Scientist: The surface our antibody Fv covers on its target, the large ribosomal subunit protein uL23 from an unclassified Candidatus Dependentiae bacterium, is a patch where greasy and charged side chains sit together. These are the sequences.
Target: MELNIYDIIKRPVITSKSIELYKKLGKITLEVHTSANKTMIKDAVEKIWAVKVAGVGVVNLEGKVKTFARRDFKSSDRKKAIITLKQGYKIEIPGMLETMGAVESAGVEKEDN
Starting binder, heavy then light variable domain: VH: EVQLQQSGPVLVKPGASVKISCKASGYTFTDYYMHWVRQSNGKSLEWIGRIYPGSGITSYKHNFKDKASLTVDKSSSTAYMELHSLTSEDSAVYYCARESLNYWGQGTTLTVSS VL: QAVVTQESALTTSPGETVTLTCRSSTGPVTYIHYPNWVQEKPDHLFTGLIAGTDIRVPGVPARFSGSLIGDKAALTITGAQTEDEAIYFCALLVKPPYVFGGGTKLTVL

Modelled complex:
């Protein structure tokens, strides 16, 4: 059950909500391994980006039940982490701000797919 | 339209210092990192460092920590790189580039010649 | 010390699909290596194409797309045009930030 730091932190989450958190509050939203706890996530973020973490919030996303060929099955669970950095630290997330510029006038594009 | 306008070419002797400017327009200067990159011998790109103009937070590639100093002037939307103790190995084209390397200045050619 | 490796040169024809790759000596390229793709045209004209693996920079033509394929980052040009003849660099967020590959010279004949 040993996870390296690149198994713990999977990818950035880029949605209207996560972009707002990043821009307004400097908070970073990441998809993480479902078995990772806050301590593992904090350690991985600090090592990957050479920063100090003030807080980690986690959100567990339960897989959905879907029907195929008259049989039920469940899609994979996911976990997101919202990272708050200590004062004086900042992480650059390439692509985050560019996605903000792609929003059309009428609505917010869905980025979760 | 986003534009990054750099200062002109510089010819200096070894041991000199030089300050290269990068004037930004077309966006909110304080919201985006400014990166500095050099191209030696026409091929190799090398990342030097970055500065966040909103706070002045900098980071440098290890071998540039004593070579380069990054600053900004928020009132003129201008980023600066000062290069110290120049040698002929520092001859290159130097670029500013906005976060995430999406918009680049036109480059500043630095020639260090004895 | 990370080394980022790209094909030195590729040749394609107008209308063809071509894929450029970007490999790291440190292991598989992941989304948190944030592969960026940058185009250099003559007279040192640099333009960002792709940020963070697959995010197209605003204004970049839709024929440019980024992805991860196996252990590598990839830039795909679907329906290459003669104006796409250029040098393409990838940059990875490893230690230090933004280690660049050597660039791929794309020729469109």
């Amino acid at each position: 059950m040993e996870l390296n730091i690149y198994d713990i932190i999977k990818r950035p989450v880029i949605t209207s909500k996560s972009i707002e958190l990043y821009k307004k509050l400097g908070k970073i939203t990441l998809e993480v391994h479902t078995s990772a706890n806050k301590t593992m996530i904090k350690d991985a973020v600090e090592k990957i980006w050479a920063v100090k973490v003030a807080g980690v919030g986690v959100v567990n996303l339960e897989g959905k039940v879907k029907t195929f060929a008259r049989r039920d099955f469940k899609s994979s669970d996911r976990k997101k982490a919202i990272i708050t950095l200590k004062q004086g630290y900042k992480i650059e997330i390439p692509g985050m701000l560019e996605t903000m510029g792609a929003v059309e006038s009428a609505g917010v594009e869905k980025e979760d797919n | 339209e986003v534009q990054l306008q750099q200062s002109g070419p510089v010819l200096v002797k070894p041991g000199a210092s030089v300050k290269i400017s990068c004037k930004a327009s077309g966006y909110t200067f304080t919201d985006y990192y400014m990166h500095w990159v050099r191209q030696s011998n026409g091929k190799s790109l090398e990342w030097i460092g970055r500065i966040y103009p909103g706070s002045g937070i900098t980071s440098y590639k290890h071998n540039f920590k004593d070579k380069a100093s990054l600053t900004v002037d928020k009132s003129s939307s201008t980023a600066y790189m000062e290069l110290h103790s120049l040698t002929s190995e520092d001859s290159a084209v130097y670029y500013c580039a906005r976060e995430s390397l999406n918009y680049w200045g036109q480059g500043t050619t630095l020639t260090v010649s004895s | 010390q990370a080394v980022v490796t790209q094909e030195s040169a590729l040749t394609t024809s107008p209308g063809e699909t071509v894929t450029l790759t970007c490999r790291s000596s440190t292991g598989p390229v992941t989304y948190i290596h944030y592969p960026n793709w940058v185009q250099e045209k003559p007279d040192h004209l640099f333009t960002g194409l792709i940020a963070g693996t697959d995010i197209r920079v605003p204004g970049v033509p839709a024929r440019f797309s980024g992805s991860l394929i196996g252990d590598k980052a990839a830039l795909t040009i679907t329906g290459a045009q003669t104006e796409d003849e250029a040098i393409y660099f990838c940059a990875l967020l490893v230690k230090p930030p933004y280690v660049f590959g050597g660039g791929t010279k794309l020729t469109v004949l």
What does each chain cover?

Colleague: Numbering runs straight along each chain. Residues I call heavy or light are the binder's; the rest are the target's. The heavy chain sits over Lys90, Glu92 and Leu97, with heavy Arg50 forming a salt bridge to Glu92. The light chain covers Tyr6, Ile9, Arg11, Pro12 and Trp49, and both chains meet at Pro94, Gly95 and Glu98. Every structure and every binding result we discuss is computed; none has been measured.

Scientist: Start with heavy Pro53→Ala / light Tyr34→Ala. Heavy Pro53 has no steady contact, while light Tyr34 packs against the target's Pro12, Trp49, Ile93 and Pro94. Is it true that this double replacement would leave binding unaffected?

Colleague: No, binding is predicted to rise, so this mutant becomes the template. Light Ala34 keeps only Pro94, but neighbouring light Ile32 now also reaches Lys10, Ile48 and Trp49. Perhaps the smaller side chain leaves it room. The share owed to heavy Ala53, which touches nothing steadily, is unknown.

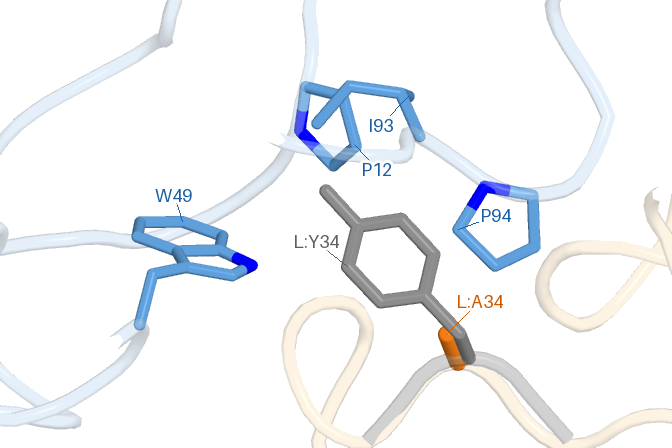
Light Tyr34→Ala, with the old side chain in gray, the new one in orange and the target's Pro12, Trp49, Ile93 and Pro94 in blue. Throughout, dashed lines are the polar contacts of just the one model drawn; the text goes by what most predictions agree on, which may be fewer bonds.

Scientist: Next, heavy Tyr52→Arg / light Tyr31→Ser / light Tyr98→Pro. Heavy Tyr52 lies on Lys90, light Tyr31 on Arg11, and light Tyr98 grazes Glu92 and Pro94. Does this make the antibody a better binder?

Colleague: No, a far worse one by prediction, and the template stays. Heavy Arg52 and light Pro98 hold nothing steadily, and light Ser31 only grazes Lys10 and Arg11. Heavy Tyr33 also lets go of Lys90. One likely factor is that an arginine at heavy 52 brings positive charge towards a lysine.

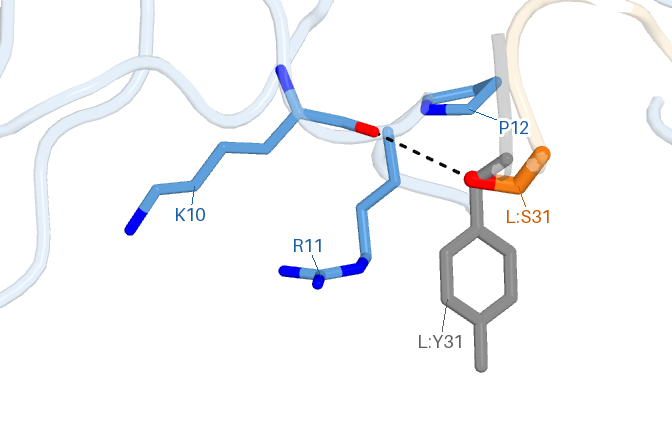
Light Tyr31→Ser beside the target's Lys10, Arg11 and Pro12.

Scientist: Now heavy Glu99→Asp / light Tyr98→Trp. Heavy Glu99 packs against Glu92 despite their matching charges; light Tyr98 grazes Glu92 and Pro94. Can you tell me whether binding gets worse or better?

Colleague: Worse, most likely, so the template is kept. Heavy Asp99 forms a salt bridge with Lys90 but remains close to Glu92, and light Trp98 packs on Pro94. Heavy Ser100 loses its hydrogen bonds to Glu98, while heavy Arg50 and Ser55 gain bonds to the target's backbone. That mixed balance doesn't explain the drop.

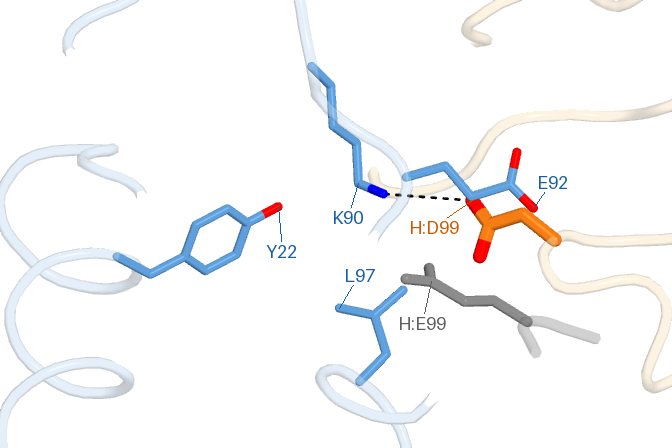
Heavy Glu99→Asp with the target's Tyr22, Lys90, Glu92 and Leu97.

Scientist: Take heavy Glu99→Gly / light Gly52→Pro. Heavy Glu99 still packs on Glu92, and light Gly52 just brushes Pro94 and Gly95. Is complex formation favoured or disfavoured?

Colleague: Strongly disfavoured, the model says, and the template stands. Light Pro52 packs on Pro94, but heavy Gly99 hardly meets Glu92 and the whole antibody shifts on the target. Heavy Arg50 loses its salt bridge with Glu92, a pairing of opposite charges whose loss plausibly costs a good deal.

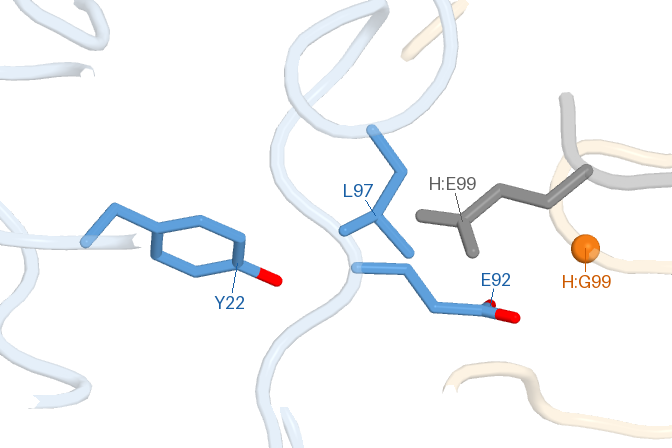
Heavy Glu99→Gly near the target's Tyr22, Glu92 and Leu97.

Scientist: Say we engineer light Ala34→Met / light Tyr98→Val into the template. Light Ala34 packs on Pro94, and light Tyr98 grazes Glu92 and Pro94. Gain, loss or no real change?

Colleague: A loss, by prediction; we don't carry it forward. Light Met34 reaches Trp49, Ile93 and Pro94, but light Val98 holds nothing steadily and light Ile32 comes off Ile48. The longer side chain at light 34 may crowd Ile32, though the change at light 98 could matter just as much.

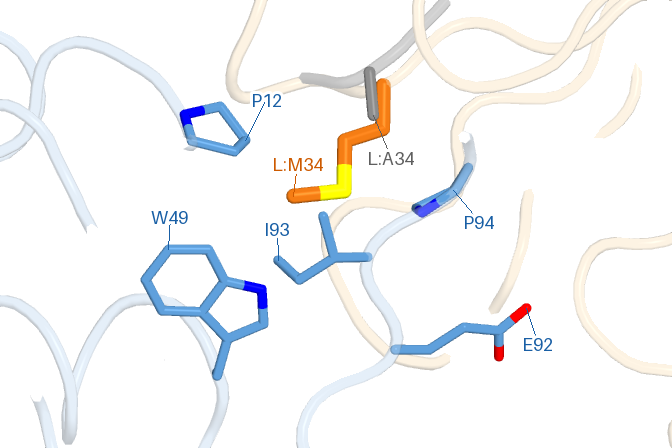
Light Ala34→Met with the target's Pro12, Trp49, Glu92, Ile93 and Pro94.

Scientist: Characterise the outcome of heavy Ser100→Tyr / light Tyr98→Val. Heavy Ser100 packs on Pro94, and its side chain hydrogen-bonds to Glu98 and to the backbone of Gly95. Its own backbone also bonds to Glu98. Light Tyr98 is as before.

Colleague: Severely impaired binding is predicted, and the template is unchanged. Heavy Tyr100 packs across Glu92, Ile93, Pro94 and Glu98 and bonds to the backbone of Ile93, while light Val98 has no steady contact. So more contact doesn't mean better binding here; a bulky ring may simply be too large for this spot.

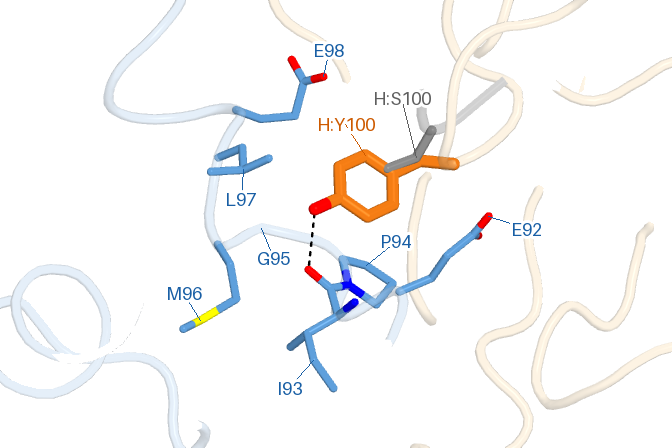
Heavy Ser100→Tyr among the target's Glu92, Ile93, Pro94, Gly95, Met96, Leu97 and Glu98.

Scientist: What about heavy Asp31→Leu / heavy Tyr52→Glu / light Ile32→Tyr? Heavy Asp31 skims Leu97, heavy Tyr52 lies on Lys90, and light Ile32 nestles among Tyr6, Ile9, Lys10, Arg11, Pro12, Ile48 and Trp49. Would binding really be unaffected?

Colleague: No, it is predicted to drop sharply, and the template remains. The model can't settle on how this mutant would sit, so there are no new contacts worth reading. Light Ile32 had the broadest contact of the three, and a larger, more polar tyrosine may not fit there, but nothing separates the three replacements.

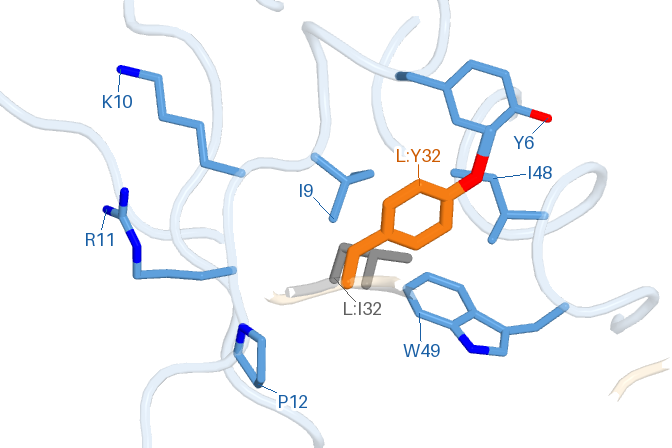
Light Ile32→Tyr with the target's Tyr6, Ile9, Lys10, Arg11, Pro12, Ile48 and Trp49.

Scientist: Try heavy Asn102→Thr / light Val94→Tyr / light Lys95→Gly. Heavy Asn102 hydrogen-bonds to Glu98; the two light residues have no steady contact. Does this make a better binder?

Colleague: Yes, it's predicted to, and this mutant is the new template. Heavy Thr102 packs on Glu98 instead of bonding to it, light Tyr94 skims Ile48, and light Gly95 skims Ile48 and Trp49. Elsewhere, heavy Asp31 forms a salt bridge with Lys23, an attraction of opposite charges that may help. We can't say which replacement matters most.

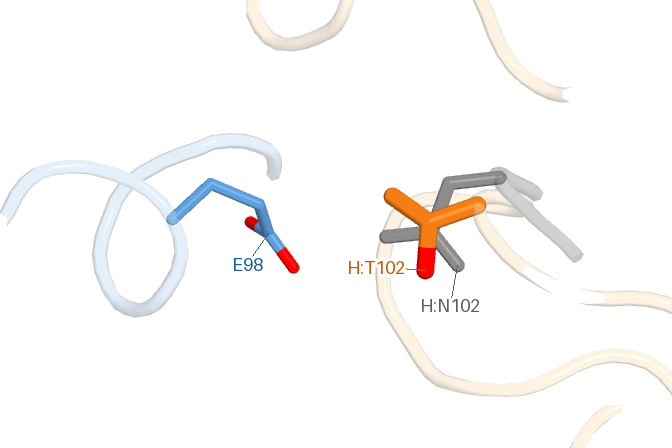
Heavy Asn102→Thr beside the target's Glu98.

Scientist: From there, heavy Tyr33→Phe / heavy Ala53→Pro / heavy Ser100→Gly. Heavy Tyr33 packs on Lys90 and Glu92, heavy Ala53 touches nothing steadily, and heavy Ser100 bonds through its side chain to Glu98 and the backbone of Gly95. Does binding get worse or better?

Colleague: Better, most likely, so the template moves on again, with the original proline back at heavy 53. Heavy Phe33 keeps both of its partners. Heavy Gly100 gives up the serine's bonds and only skims Glu92 and Pro94, while light Ile55 now reaches Thr99. The contacts alone don't account for the gain.

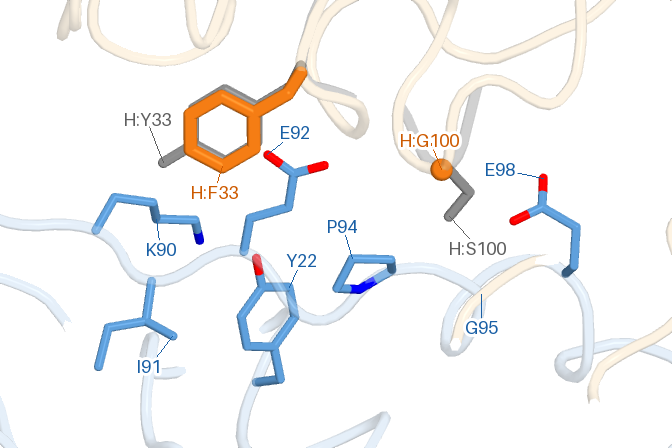
Heavy Tyr33→Phe and heavy Ser100→Gly with the target's Tyr22, Lys90, Ile91, Glu92, Pro94, Gly95 and Glu98.

Scientist: Now heavy Asp31→Tyr / heavy Phe33→Ser / light Gly95→Arg. Heavy Asp31 has its salt bridge with Lys23, heavy Phe33 packs on Lys90 and Glu92, and light Gly95 skims Ile48 and Trp49. Is the complex favoured or disfavoured?

Colleague: Disfavoured, according to the predictions, and the template holds. Heavy Tyr31 packs on Lys23, heavy Ser33 bonds to Glu92, and light Arg95 bonds to the backbone of Lys47 and Ile48 and packs on Trp49 and Ala50. Those gains may not repay the lost salt bridge and the lost aromatic ring at heavy 33.

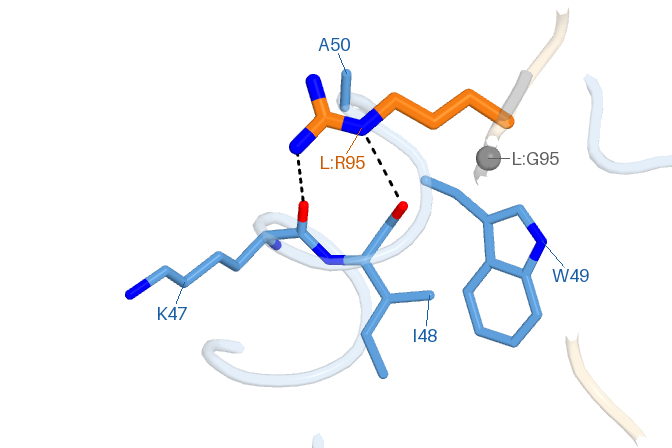
Light Gly95→Arg with the target's Lys47, Ile48, Trp49 and Ala50.

Scientist: Suppose we put in light Thr30→Ile / light Asp54→Thr / light Tyr94→Arg. Light Thr30 skims Tyr6, light Asp54 touches nothing steadily, and light Tyr94 skims Ile48. Gain, loss or no change?

Colleague: Loss is the prediction, so the template is untouched. Light Ile30 packs on Tyr6, but light Thr54 and Arg94 find no steady partner. Light Ile32 lets go of Ile9, Lys10 and Arg11, and that thinner packing probably contributes.

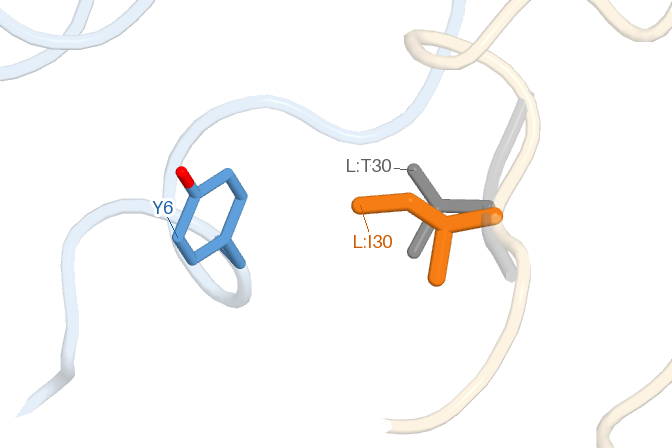
Light Thr30→Ile beside the target's Tyr6.

Scientist: Characterise heavy Phe33→Glu / light Asn36→Ile / light Ile55→Leu. Heavy Phe33 packs on Lys90 and Glu92, light Asn36 skims Pro94, and light Ile55 packs on Gly95 and Thr99.

Colleague: Impaired binding, as modelled, and no change of template. Heavy Glu33 forms a salt bridge with Lys90 but also crowds Glu92, so repulsion between like charges may offset the attraction. Light Ile36 packs on Pro94, and light Leu55 keeps Gly95 but not Thr99.

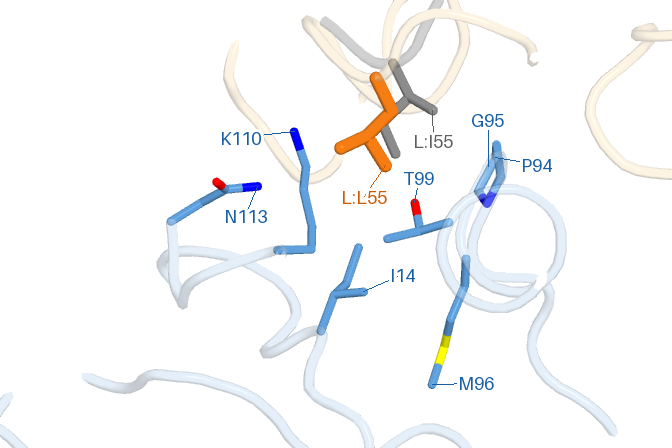
Light Ile55→Leu among the target's Ile14, Pro94, Gly95, Met96, Thr99, Lys110 and Asn113.

Scientist: And heavy Phe33→His / light Ile55→Ala / light Gly95→Ala? The old residues touch Lys90 and Glu92, then Gly95 and Thr99, then, lightly, Ile48 and Trp49. Would binding stay the same?

Colleague: No, it is expected to drop, and the template stays. Heavy His33 keeps both partners, and light Ala95 packs more firmly on Ile48 and Trp49. Light Ala55 loses Thr99, and its smaller greasy surface is one plausible cost.

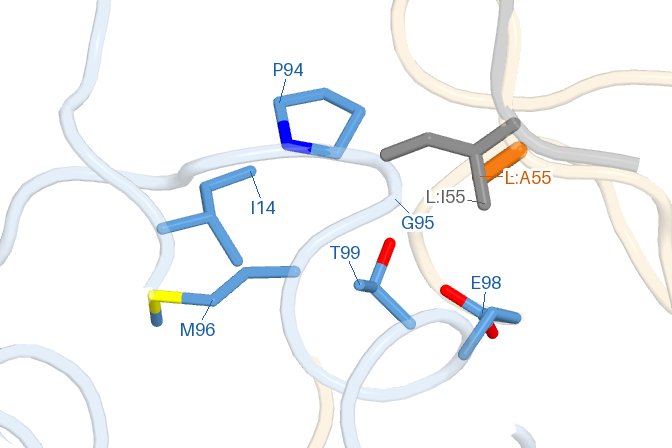
Light Ile55→Ala with the target's Ile14, Pro94, Gly95, Met96, Glu98 and Thr99.

Scientist: Does heavy Phe33→Leu / light Tyr94→Trp / light Tyr98→Pro improve the binder? Heavy Phe33 is as before, light Tyr94 skims Ile48, and light Tyr98 hydrogen-bonds to Glu92.

Colleague: No, it's predicted to be far worse, and we keep the template. Heavy Leu33 still packs on Lys90 and Glu92, and light Trp94 gains plenty, packing on Ile48, Trp49 and Glu92. Light Pro98 holds nothing. Salt bridges from heavy Asp31 to Lys23, heavy Arg50 to Glu92 and heavy Arg98 to Glu98 all disappear, and losing those charge pairs likely outweighs the tryptophan's contacts.

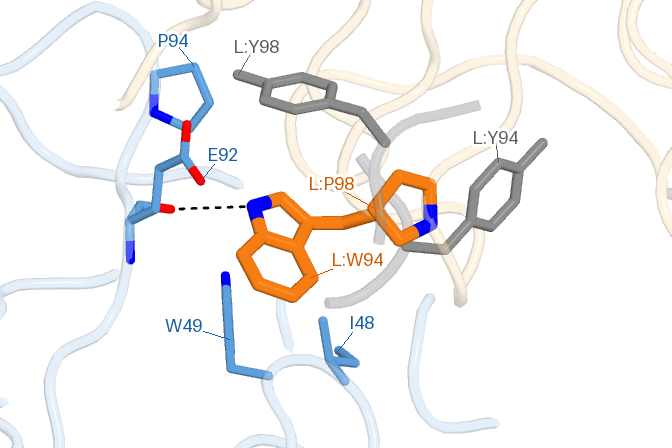
Light Tyr94→Trp and light Tyr98→Pro with the target's Ile48, Trp49, Glu92 and Pro94.

Scientist: Consider light Thr30→Pro / light Ala34→Pro. Light Thr30 skims Tyr6, and light Ala34 packs on Pro94. Worse or better?

Colleague: Most likely neither, so the template is retained. Light Pro30 packs on Tyr6 and light Pro34 stays on Pro94. Light His33 gains a hydrogen bond to Tyr6, while light Ile32 loses Lys10. Both new side chains are still compact, which may be why little changes.

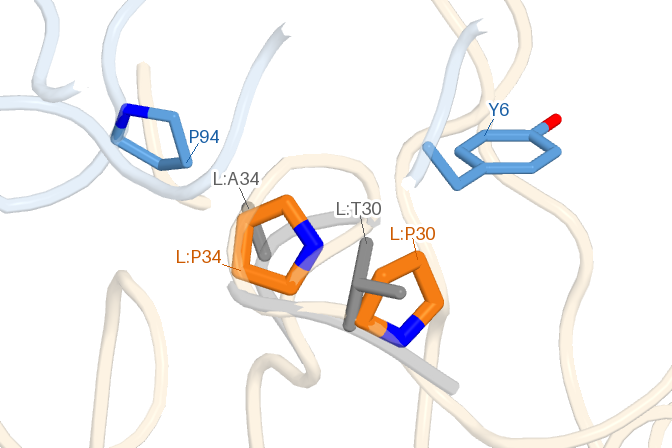
Light Ala34→Pro and light Thr30→Pro with the target's Tyr6 and Pro94.

Scientist: With heavy Gly100→Ser / light Gly95→Leu, heavy Gly100 starts out skimming Glu92 and Pro94, and light Gly95 skims Ile48 and Trp49. Is formation of the complex favoured?

Colleague: No, strongly disfavoured in the predictions, and the template doesn't change. Heavy Ser100 regains side-chain bonds to Glu98 and the backbone of Gly95, and its own backbone bonds to Glu92. Light Leu95 packs on Lys47 and Ile48, but light Ile55 loses Thr99. The added contacts don't explain so large a drop.

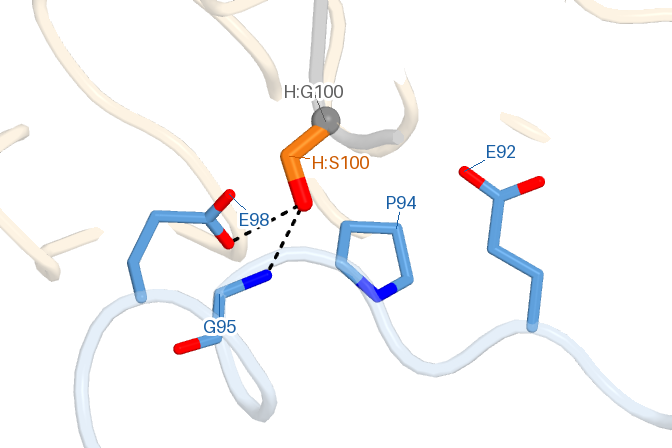
Heavy Gly100→Ser with the target's Glu92, Pro94, Gly95 and Glu98.

Scientist: Say we engineer light Gly52→Trp / light Asp54→Trp / light Pro58→Arg. Light Gly52 skims Pro94, light Asp54 has no steady contact, and light Pro58 skims Glu98. Gain or loss?

Colleague: A large loss, by prediction, and the template stays put. Light Trp52 packs on Pro12 and Ile14, but light Trp54 and Arg58 find nothing steady. Heavy Asp31 loses Lys23 and light Tyr98 loses Glu92. Two bulky rings in place of small residues may disturb the fit.

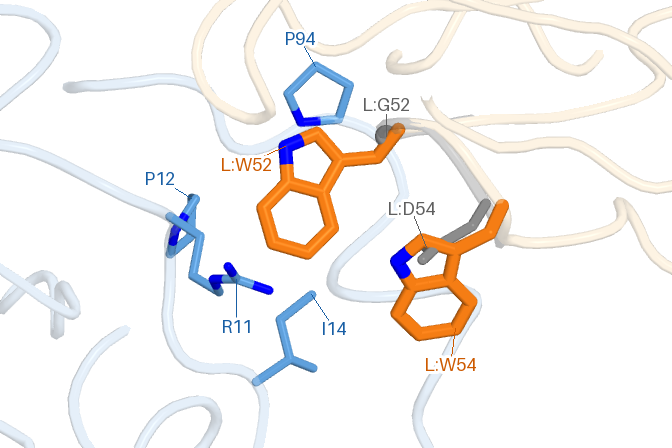
Light Gly52→Trp and light Asp54→Trp with the target's Arg11, Pro12, Ile14 and Pro94.

Scientist: Characterise heavy Phe33→Tyr / heavy His35→Tyr / heavy Tyr52→Arg. Heavy Phe33 packs on Lys90 and Glu92, heavy His35 hydrogen-bonds to Glu92, and heavy Tyr52 packs on Lys90.

Colleague: Badly impaired binding is predicted, and the template survives. Heavy Tyr33 only skims its old partners, while heavy Tyr35 keeps the bond to Glu92 and packs on it too. Heavy Arg52 sits on Lys90, where two positive charges should repel.

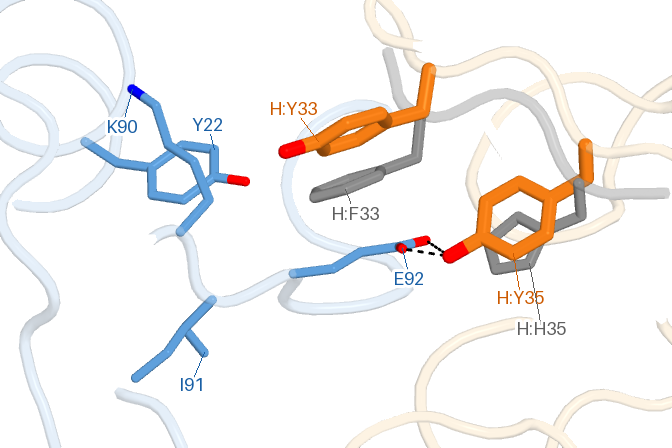
Heavy Phe33→Tyr and heavy His35→Tyr with the target's Tyr22, Lys90, Ile91 and Glu92.

Scientist: Which design stands at the end?

Colleague: The mutant with heavy Phe33, Pro53 and Gly100, built on the earlier light Ala34, heavy Thr102, light Tyr94 and light Gly95. It is predicted to bind far better than the starting antibody, though whether it binds at all is untested.
Final binder, heavy then light variable domain: VH: EVQLQQSGPVLVKPGASVKISCKASGYTFTDYFMHWVRQSNGKSLEWIGRIYPGSGITSYKHNFKDKASLTVDKSSSTAYMELHSLTSEDSAVYYCAREGLTYWGQGTTLTVSS VL: QAVVTQESALTTSPGETVTLTCRSSTGPVTYIHAPNWVQEKPDHLFTGLIAGTDIRVPGVPARFSGSLIGDKAALTITGAQTEDEAIYFCALLYGPPYVFGGGTKLTVL

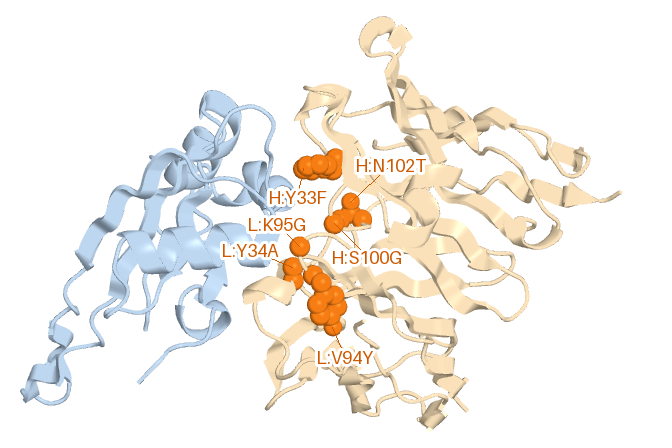
The whole final complex, with the target in pale blue, the binder in pale orange and the side chains that differ from the start as orange spheres.

Scientist: So what does this target want from a binder?

Colleague: The predictions favor answering its charges. Glu92 wants heavy Arg50, supported by heavy His35 and light Tyr98; both mutants that lose the Arg50 salt bridge fare far worse, though Arg50 itself is never replaced. An acid at heavy 31 suits Lys23. At heavy 52, keep tyrosine on Lys90: arginine fails twice and glutamate once, always alongside other changes.

Scientist: And the greasy parts?

Colleague: Keep isoleucine at light 32, against Tyr6, Ile9, Ile48 and Trp49, and a compact residue at light 34: alanine or proline does well, methionine less so. Isoleucine at light 55 looks better than leucine or alanine. Heavy 33 favors phenylalanine over every alternative tried on the later templates.

Scientist: What should we avoid?

Colleague: Bulk at heavy 100, where glycine looks best, and at light 52 and 95, where glycine also holds up. Leave heavy Glu99 alone too: aspartate and glycine both do worse, even though it sits near Glu92. Most of these replacements were made in company, so treat each as a leaning. And don't judge a mutant by its number of contacts; several gain them and are still predicted to bind worse.